User: The target is a cyclic nucleotide-binding domain-containing protein from unclassified Ferrovum.

Target sequence: MTNFNFLVPPFDTLNMEQRRWVSASVDIEYYPEGEVVLSAEDKPNYLLMIIKGHVKHEEGGEISYIYGPDECFDARGIIAGQINGYFKTAEELIVYRIPKLTINKLIASNNEFGSLLFADLSNKLRAREERTSQRELH

Starting nanobody, numbered sequentially along the chain: EVQLVESGGGLVQPGGSLRLSCAASGGIFSDMVMGWFRQAPGKEREFVAAIQGGSGSTAYADSVKGRFTISADNSKNTAYLQMNSLKPEDTAVYYCAKLNSLPDDDWGQGTLVTVSS

Backbone model:
Amino acid sequence: MTNFNFLVPPFDTLNMEQRRWVSASVDIEYYPEGEVVLSAEDKPNYLLMIIKGHVKHEEGGEISYIYGPDECFDARGIIAGQINGYFKTAEELIVYRIPKLTINKLIASNNEFGSLLFADLSNKLRAREERTSQRELH
Amino acid sequence: EVQLVESGGGLVQPGGSLRLSCAASGGIFSDMVMGWFRQAPGKEREFVAAIQGGSGSTAYADSVKGRFTISADNSKNTAYLQMNSLKPEDTAVYYCAKLNSLPDDDWGQGTLVTVSS
């Protein structure tokens, strides 16, 4: 019996025992439109996965990335321990919350899961760097 | 494919109560995140409450917190919205939806709640 969508990468790499770790710890949360969900001063205790809505990652007054359904944010706060700027809802937001402890267990026990989560972070960092570089050139 | 049927809407005085039901078929209810949304005339549809079918974890919009309670009966594949201390501002068509449906959400057809003296 599941209470989470394990068909969405990287969670589709999990075996049954690992899925139970997620199912035992995951909950849901709601944020109204225009709310700052995470800021630079936060130390996130959860990885958030969007069920419905969108979240803007804003840095220096510009949008670095827009997160939509089935996307996780922000893996940097879980893996790297730091975030930059603010994550602000673009509309009403409903998320799964997966505790940091659970994510760390998954990374330690499933190399493919960890590699895919890191690849997601790297792609989003690359998009931010491209935007910042273009701004600095003018 | 999930089919959703809402019921329980009606006319009620301010301060009154109603209980809405959303019966689901065509899926495994314990895997669903079920939600209630509402749309007042001339406004965009807004979130009211959600429940995680298997765990019973819930979330509420601030405007209804403490007054509305979402619940589920997995044996009947049904989500409920108990609405207490109703206000004229709660007047809307209330929709049930399965929130973790992609690419399109599964929605019911809606049930009208009117709060008027």
């Amino acid at each position: 019996m599941t209470n989470f969508n394990f068909l969405v990468p990287p969670f589709d790499t999990l075996n049954m025992e690992q899925r139970r770790w997620v199912s035992a710890s995951v909950d849901i949360e709601y944020y109204p439109e225009g709310e700052v969900v995470l800021s630079a001063e936060d130390k996130p205790n959860y990885l958030l996965m969007i069920i419905k809505g969108h979240v803007k990652h804003e840095e220096g007054g510009e949008i670095s990335y827009i997160y939509g359904p089935d996307e996780c944010f922000d893996a940097r706060g879980i893996i790297a321990g730091q975030i930059n700027g603010y994550f602000k809802t673009a509309e009403e937001l409903i998320v799964y919350r997966i505790p940091k402890l659970t994510i760390n267990k998954l990374i330690a026990s499933n190399n493919e899961f960890g590699s895919l989560l890191f690849a997601d972070l790297s792609n989003k960092l690359r998009a931010r760097e491209e935007r910042t570089s273009q701004r600095e050139l003018h | 494919e999930v089919q959703l049927v809402e019921s329980g809407g009606g006319l009620v005085q301010p301060g009154g109560s109603l209980r809405l039901s959303c019966a689901a078929s065509g899926g495994i209810f314990s895997d669903m995140v079920m939600g209630w949304f509402r749309q007042a005339p001339g406004k965009e549809r807004e979130f009211v409450a959600a429940i995680q079918g298997g765990s019973g974890s819930t979330a509420y919009a601030d405007s209804v917190k403490g007054r509305f309670t979402i619940s589920a009966d997995n044996s009947k594949n049904t989500a409920y919205l108990q609405m207490n201390s109703l206000k004229p501002e709660d007047t809307a068509v209330y929709y049930c939806a399965k929130l973790n449906s992609l690419p399109d959400d599964d929605w019911g057809q809606g049930t009208l709640v009117t709060v008027s003296s």

Advisor: All structures and binding outcomes here are computed predictions, not laboratory measurements.

User: Does mutating binder methionine 32 to tyrosine and glutamine 52 to aspartate gain or lose affinity?

Advisor: It gains a great deal of predicted affinity and becomes the running best. Gln52 rests on target Ile28 and hydrogen-bonds to the target's Asn3 backbone. Asp52 keeps that bond and adds others to target Thr2, Asn3 and Tyr96, whose hydroxyl and amide groups suit a carboxylate. The backbones of binder Ser30 and Tyr32 also gain bonds to Asn3. This mutant cannot separate the two mutations' contributions.

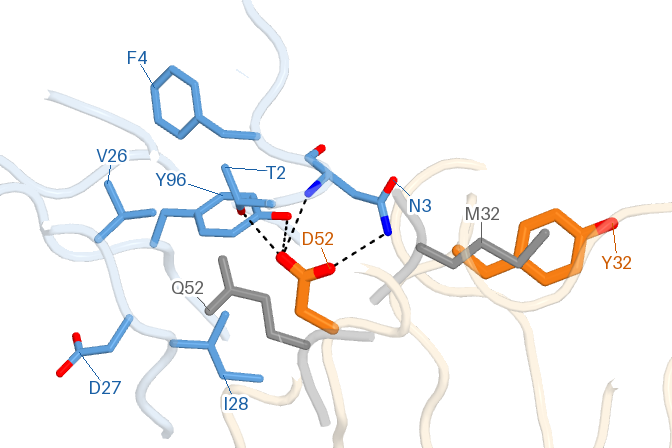
Methionine 32 to tyrosine and glutamine 52 to aspartate, with old side chains gray, new ones orange and target residues, including Thr2, Asn3 and Tyr96, blue. Throughout, dashed lines are the polar contacts of just the one model drawn; the text counts only contacts that most of the models share.

User: Rank serine 55 to histidine against the running best: which binds more strongly?

Advisor: They look equivalent in the prediction, so Ser55 stays. Both residues lie against target Thr2 and form a backbone bond with target Met1. Histidine adds a hydrogen bond to the target's Ser23 backbone, without evident benefit.

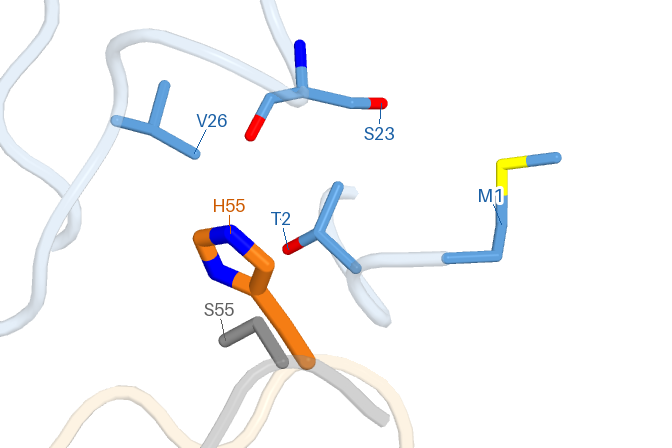
Serine 55 to histidine, with target Met1, Thr2 and Ser23.

User: Is tyrosine 32 to serine, with glycine 54 to arginine and leucine 99 to glutamine, better, worse or the same?

Advisor: Predicted binding is far worse, and none is kept. In the running best, Tyr32 bonds to target Asn3, Gly54 grazes target Met1 and Asn3, and Leu99 brushes target Ile51, Lys52 and Ile94. The mutant cannot be placed reliably, so contacts do not reveal the cause.

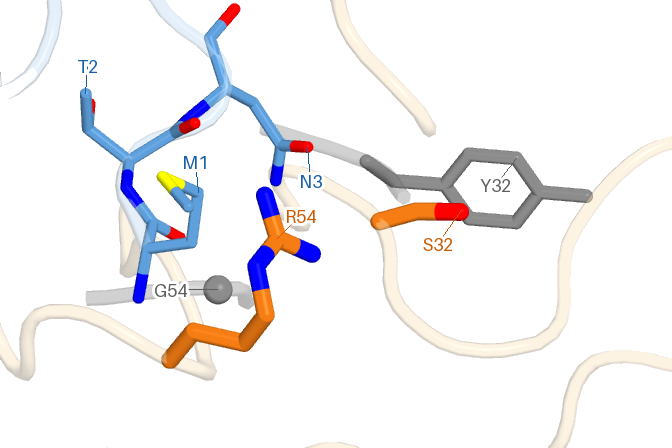
Tyrosine 32 to serine and glycine 54 to arginine, overlaid on the earlier pose beside target Met1, Thr2 and Asn3.

User: Would valine 33 to tyrosine with aspartate 52 to histidine compromise the binder's hold?

Advisor: Yes, the predicted hold weakens sharply, and both are dropped. No dependable arrangement emerges. Histidine may disrupt Asp52's hydrogen bonds, or tyrosine may crowd the spot where Val33 skims target Asn3, Ile51 and Tyr96.

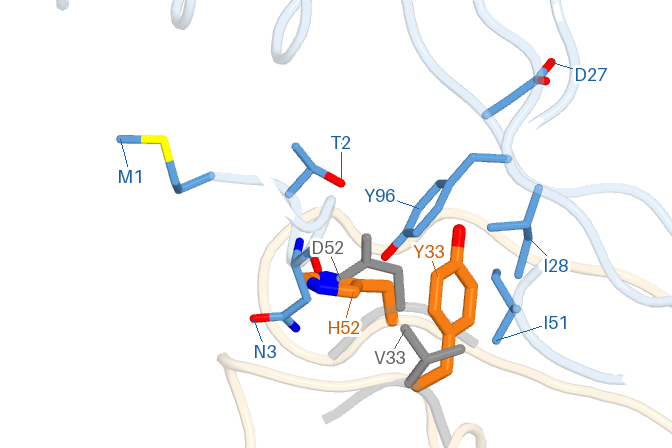
Valine 33 to tyrosine and aspartate 52 to histidine, overlaid on the earlier pose beside target Thr2, Asn3, Ile51 and Tyr96.

User: Pick the word for tyrosine 32 to aspartate with glycine 54 to glutamine: stronger or weaker?

Advisor: Neither; predicted binding is about equal, and the running best stands. Asp32 keeps the bond to target Asn3, which uses the binder's backbone. Gln54 covers target Met1, Thr2 and Asn3 more fully than glycine, with no net gain for the pair.

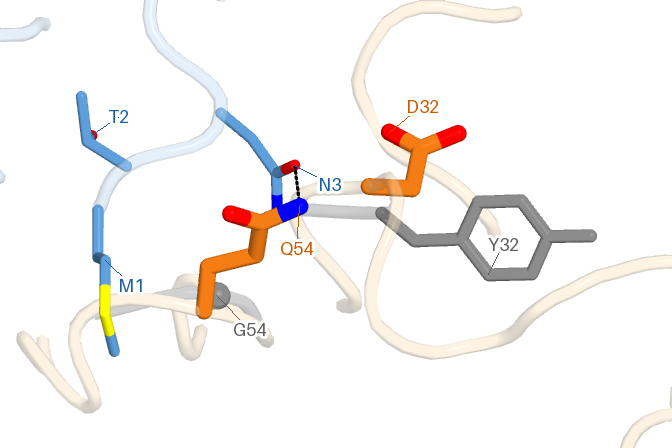
Tyrosine 32 to aspartate and glycine 54 to glutamine, with target Met1, Thr2 and Asn3.

User: Choose a label for aspartate 52 to tyrosine: beneficial, detrimental or neutral.

Advisor: Strongly detrimental to predicted binding, so Asp52 stays. The ring lies against target Asn3, Phe4, Val26, Ile28 and Tyr96 and bonds to the Phe4 backbone, but aspartate's hydrogen bonds vanish. The binder shifts, and its Ser30 and Tyr32 release Asn3. New contacts elsewhere apparently cannot replace that polar network.

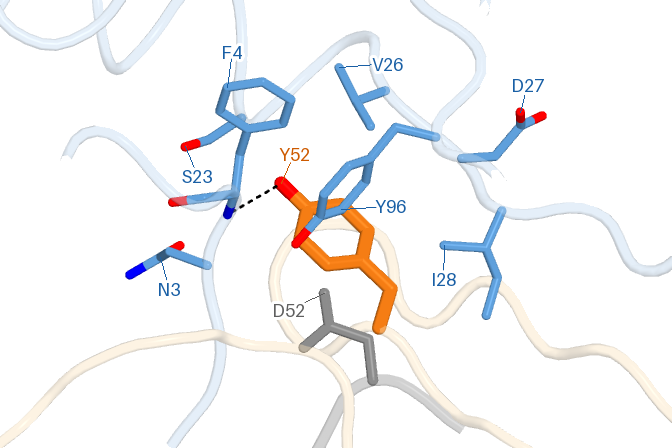
Aspartate 52 to tyrosine, with target Asn3, Phe4, Val26, Ile28 and Tyr96.

User: Does tyrosine 32 to glutamate gain or lose affinity?

Advisor: Neither; predicted affinity is about unchanged, and Tyr32 stays. Glutamate makes the same backbone bond to target Asn3, suggesting that the ring is dispensable.

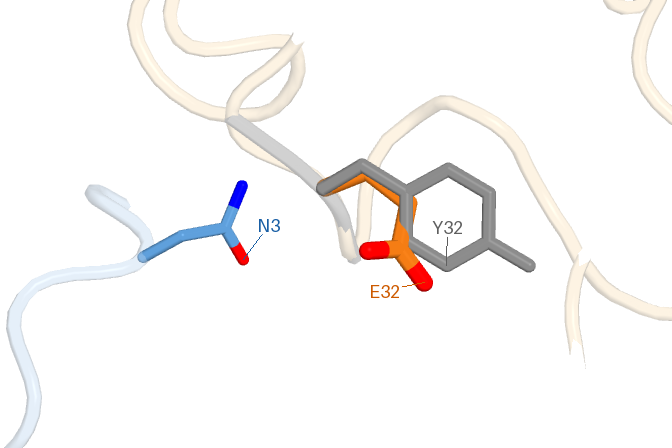
Tyrosine 32 to glutamate, with target Asn3.

User: Which binds more strongly, the aspartate 52 to glutamate mutant or the running best?

Advisor: The running best, by a wide predicted margin, so it stands. Glu52 still bonds to target Asn3 and Tyr96, but no longer to Thr2 or the Asn3 backbone. Binder Tyr32 and Phe47 lose backbone bonds to target Asn3 and Glu92 respectively, and binder Phe37 leaves target Lys52. With charge unchanged, the extra methylene probably spoils the spacing.

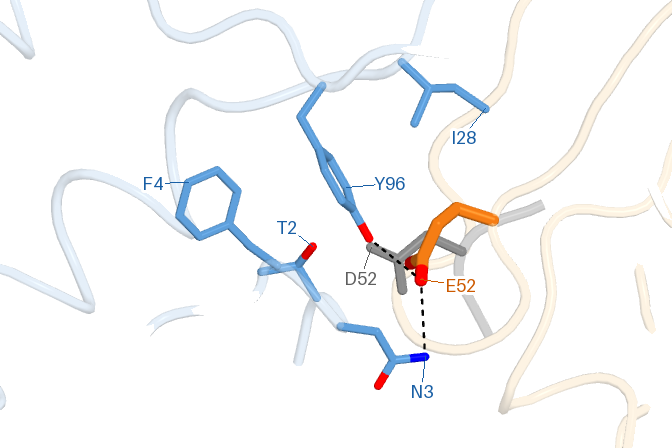
Aspartate 52 to glutamate, with target Thr2, Asn3, Ile28 and Tyr96.

User: Is aspartate 31 to threonine with alanine 59 to asparagine better, worse or the same?

Advisor: Far worse in the prediction, so neither is kept. Asp31 only grazes target Asn3, while Ala59 sits against target Ile28 and Glu29. A larger, polar asparagine may fit poorly there, but the mutant's placement is too uncertain to tell.

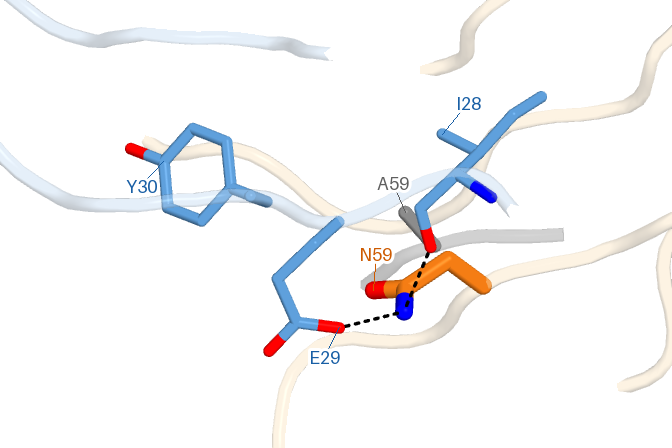
Alanine 59 to asparagine, with target Ile28, Glu29 and Tyr30.

User: Would glycine 53 to alanine compromise the hold?

Advisor: Unlikely; the hold is predicted to tighten, and Ala53 joins the running best. Either residue merely brushes target Asn3. Nearby, binder Asp31 and Gly54 gain backbone bonds to target Asn3 and Met1 respectively, while binder Ser57 and Ala61 lose contact with target Asp27 and Tyr30. Alanine is less flexible than glycine and may steady this loop, CDR2.

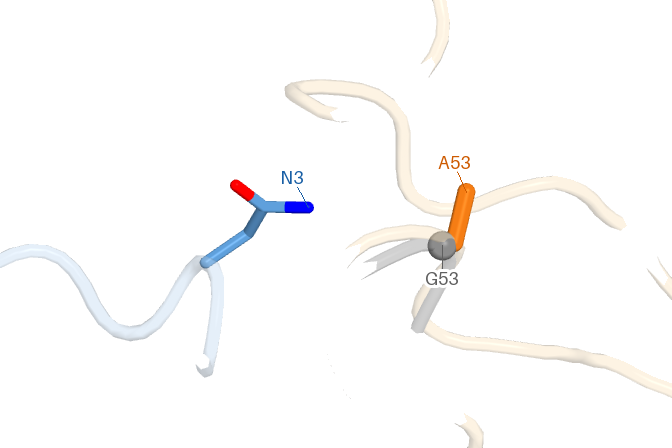
Glycine 53 to alanine, with target Asn3.

User: Stronger or weaker: aspartate 52 to glycine, glycine 54 to tyrosine and alanine 59 to isoleucine?

Advisor: Predicted binding is much weaker, and all are discarded. The mutations remove Asp52's carboxylate and add bulk where Gly54 bonds to target Met1 and Ala59 meets target Ile28 and Glu29. Any could matter, and there is no trustworthy complex to distinguish them.

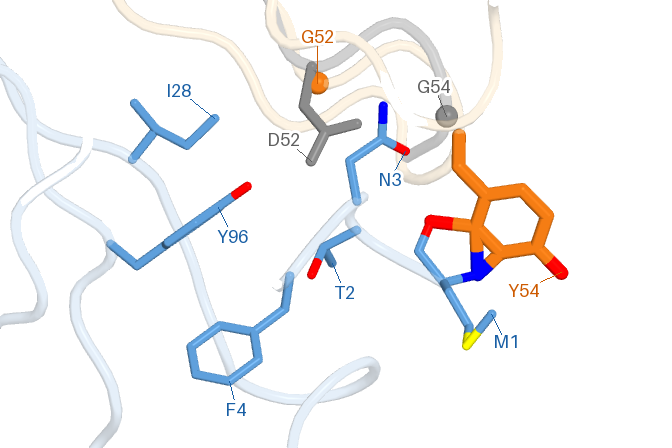
Aspartate 52 to glycine and glycine 54 to tyrosine, with target Met1, Thr2, Asn3 and Tyr96.

User: Label aspartate 31 to serine, aspartate 52 to glutamate and alanine 59 to isoleucine together: beneficial, detrimental or neutral?

Advisor: Highly detrimental to modelled binding, so the running best stands. Ser31 keeps the backbone bond to target Asn3, and Ile59 extends alanine's contacts to target Tyr30. Glu52 bonds to target Thr2, Tyr96 and the Asn3 backbone but misses the Asn3 side chain. Binder Tyr32 and Phe47 lose their backbone bonds, as with Glu52 alone, so glutamate probably suffices to explain the loss.

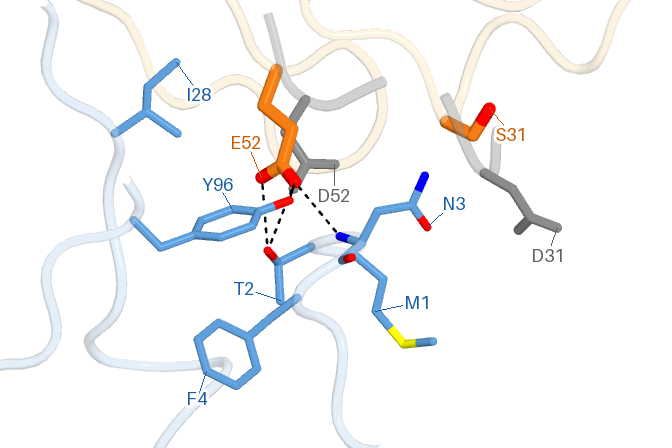
Aspartate 31 to serine and aspartate 52 to glutamate, with target Thr2, Asn3, Ile28 and Tyr96.

User: Does combining phenylalanine 29 to isoleucine, leucine 102 to proline and aspartate 104 to tryptophan gain or lose affinity?

Advisor: It gains predicted affinity, and all three enter the running best. Asp104 has no lasting target contact, whereas Trp104 lies against target Lys52 and Pro69, whose aliphatic carbons suit a broad ring. Pro102 gives up leucine's faint contact with target Pro69 and Asp70, and neither residue at binder position 29 steadily engages the target. Binder Asp105 loses a salt bridge to Lys52, and binder Asp31 its bond to Asn3. Tryptophan is a plausible contributor, but no mutant isolates it.

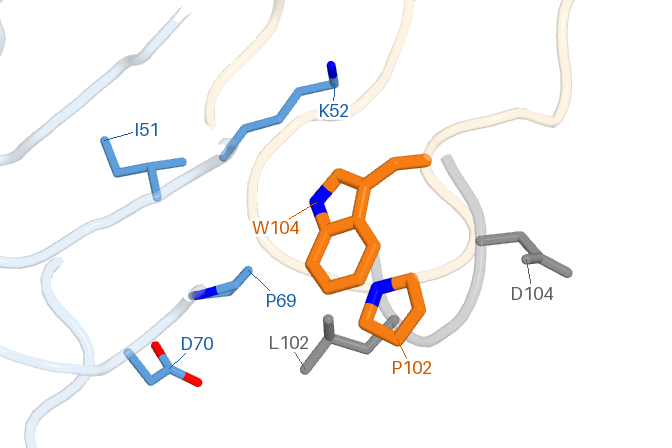
Leucine 102 to proline and aspartate 104 to tryptophan, with target Lys52, Pro69 and Asp70.

User: Rank isoleucine 51 to leucine with asparagine 100 to isoleucine against the running best.

Advisor: The running best is predicted to bind more strongly and is retained. Either residue at binder position 51 just reaches target Ile28. Ile100 loses asparagine's light contact with target Asn3 and Ile51. These small differences do not clearly explain the decline.

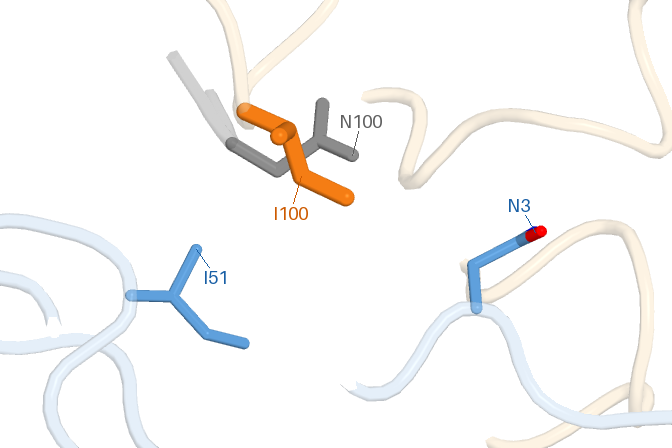
Asparagine 100 to isoleucine, with target Asn3 and Ile51.

User: Is tyrosine 32 to methionine, with valine 33 to isoleucine and tryptophan 104 to tyrosine, better, worse or the same?

Advisor: About the same in predicted binding, so none is adopted. Met32 keeps the backbone bond to target Asn3, and Ile33 adds target Asn3 and Tyr96 to valine's contact with target Ile51. Tyr104 loses tryptophan's contacts, but binder Asp105 regains its salt bridge to target Lys52. Gains and losses may cancel.

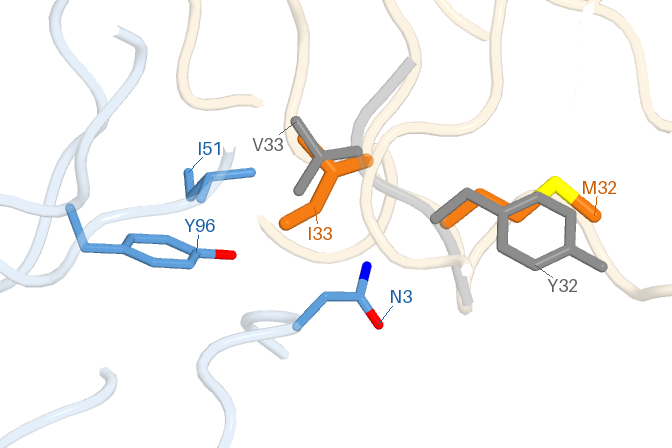
Tyrosine 32 to methionine and valine 33 to isoleucine, with target Asn3, Ile51 and Tyr96.

User: Would serine 57 to glycine compromise the hold?

Advisor: Yes, the predicted hold weakens, so Ser57 stays. Serine rests on target Asp27 and hydrogen-bonds to the target's Ile28 backbone, whereas glycine only skims Ile28. Losing the hydroxyl, and perhaps loosening the loop, is the likely reason.

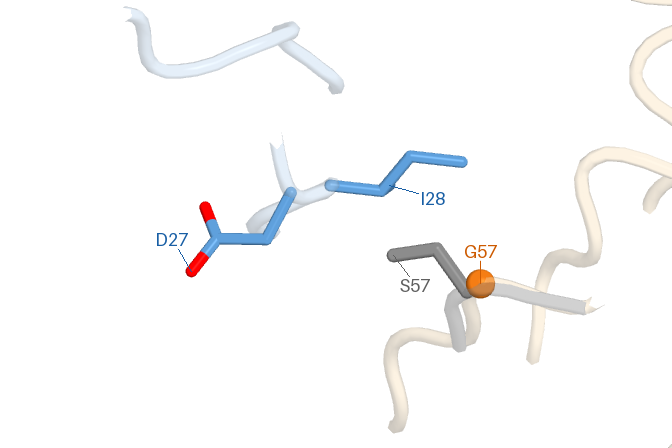
Serine 57 to glycine, with target Asp27 and Ile28.

User: Which design is best overall, and what does this target want from a binder?

Advisor: The best design carries Ile29, Tyr32, Asp52, Ala53, Pro102 and Trp104. It is predicted to bind far better than the start, with a confidently modelled interface.

Its sequence: EVQLVESGGGLVQPGGSLRLSCAASGGIISDYVMGWFRQAPGKEREFVAAIDAGSGSTAYADSVKGRFTISADNSKNTAYLQMNSLKPEDTAVYYCAKLNSPPWDDWGQGTLVTVSS

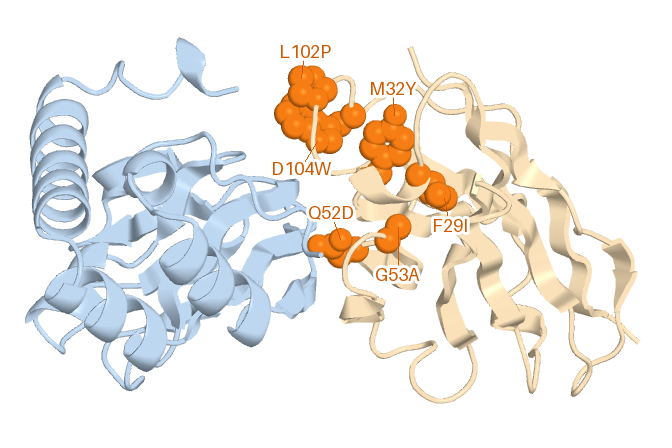
The final complex, with the target pale blue, the binder pale orange and side chains that differ from the start as orange spheres.

The predictions chiefly favor a short carboxylate at binder position 52, bonding to target Thr2, Asn3 and Tyr96. Around it they favor alanine at 53 and serine at 57, whose hydroxyl reaches the target's Ile28 backbone. Binder positions 30, 32 and 54 hold target Asn3 and Met1 through their backbones, and position 32 accepts varied side chains.

Nonpolar binder side chains supply much of the rest: Val33 on target Ile51, Phe47 on target Tyr30 and Ile94, Ala59 on target Ile28 and Glu29, and Phe37, Leu99 and Trp104 around target Lys52, though the tryptophan appears replaceable.

The predictions argue against lengthening or enlarging Asp52, even to glutamate, and against glycine at 57. Larger residues at 59 warrant caution, although they appear only alongside other mutations.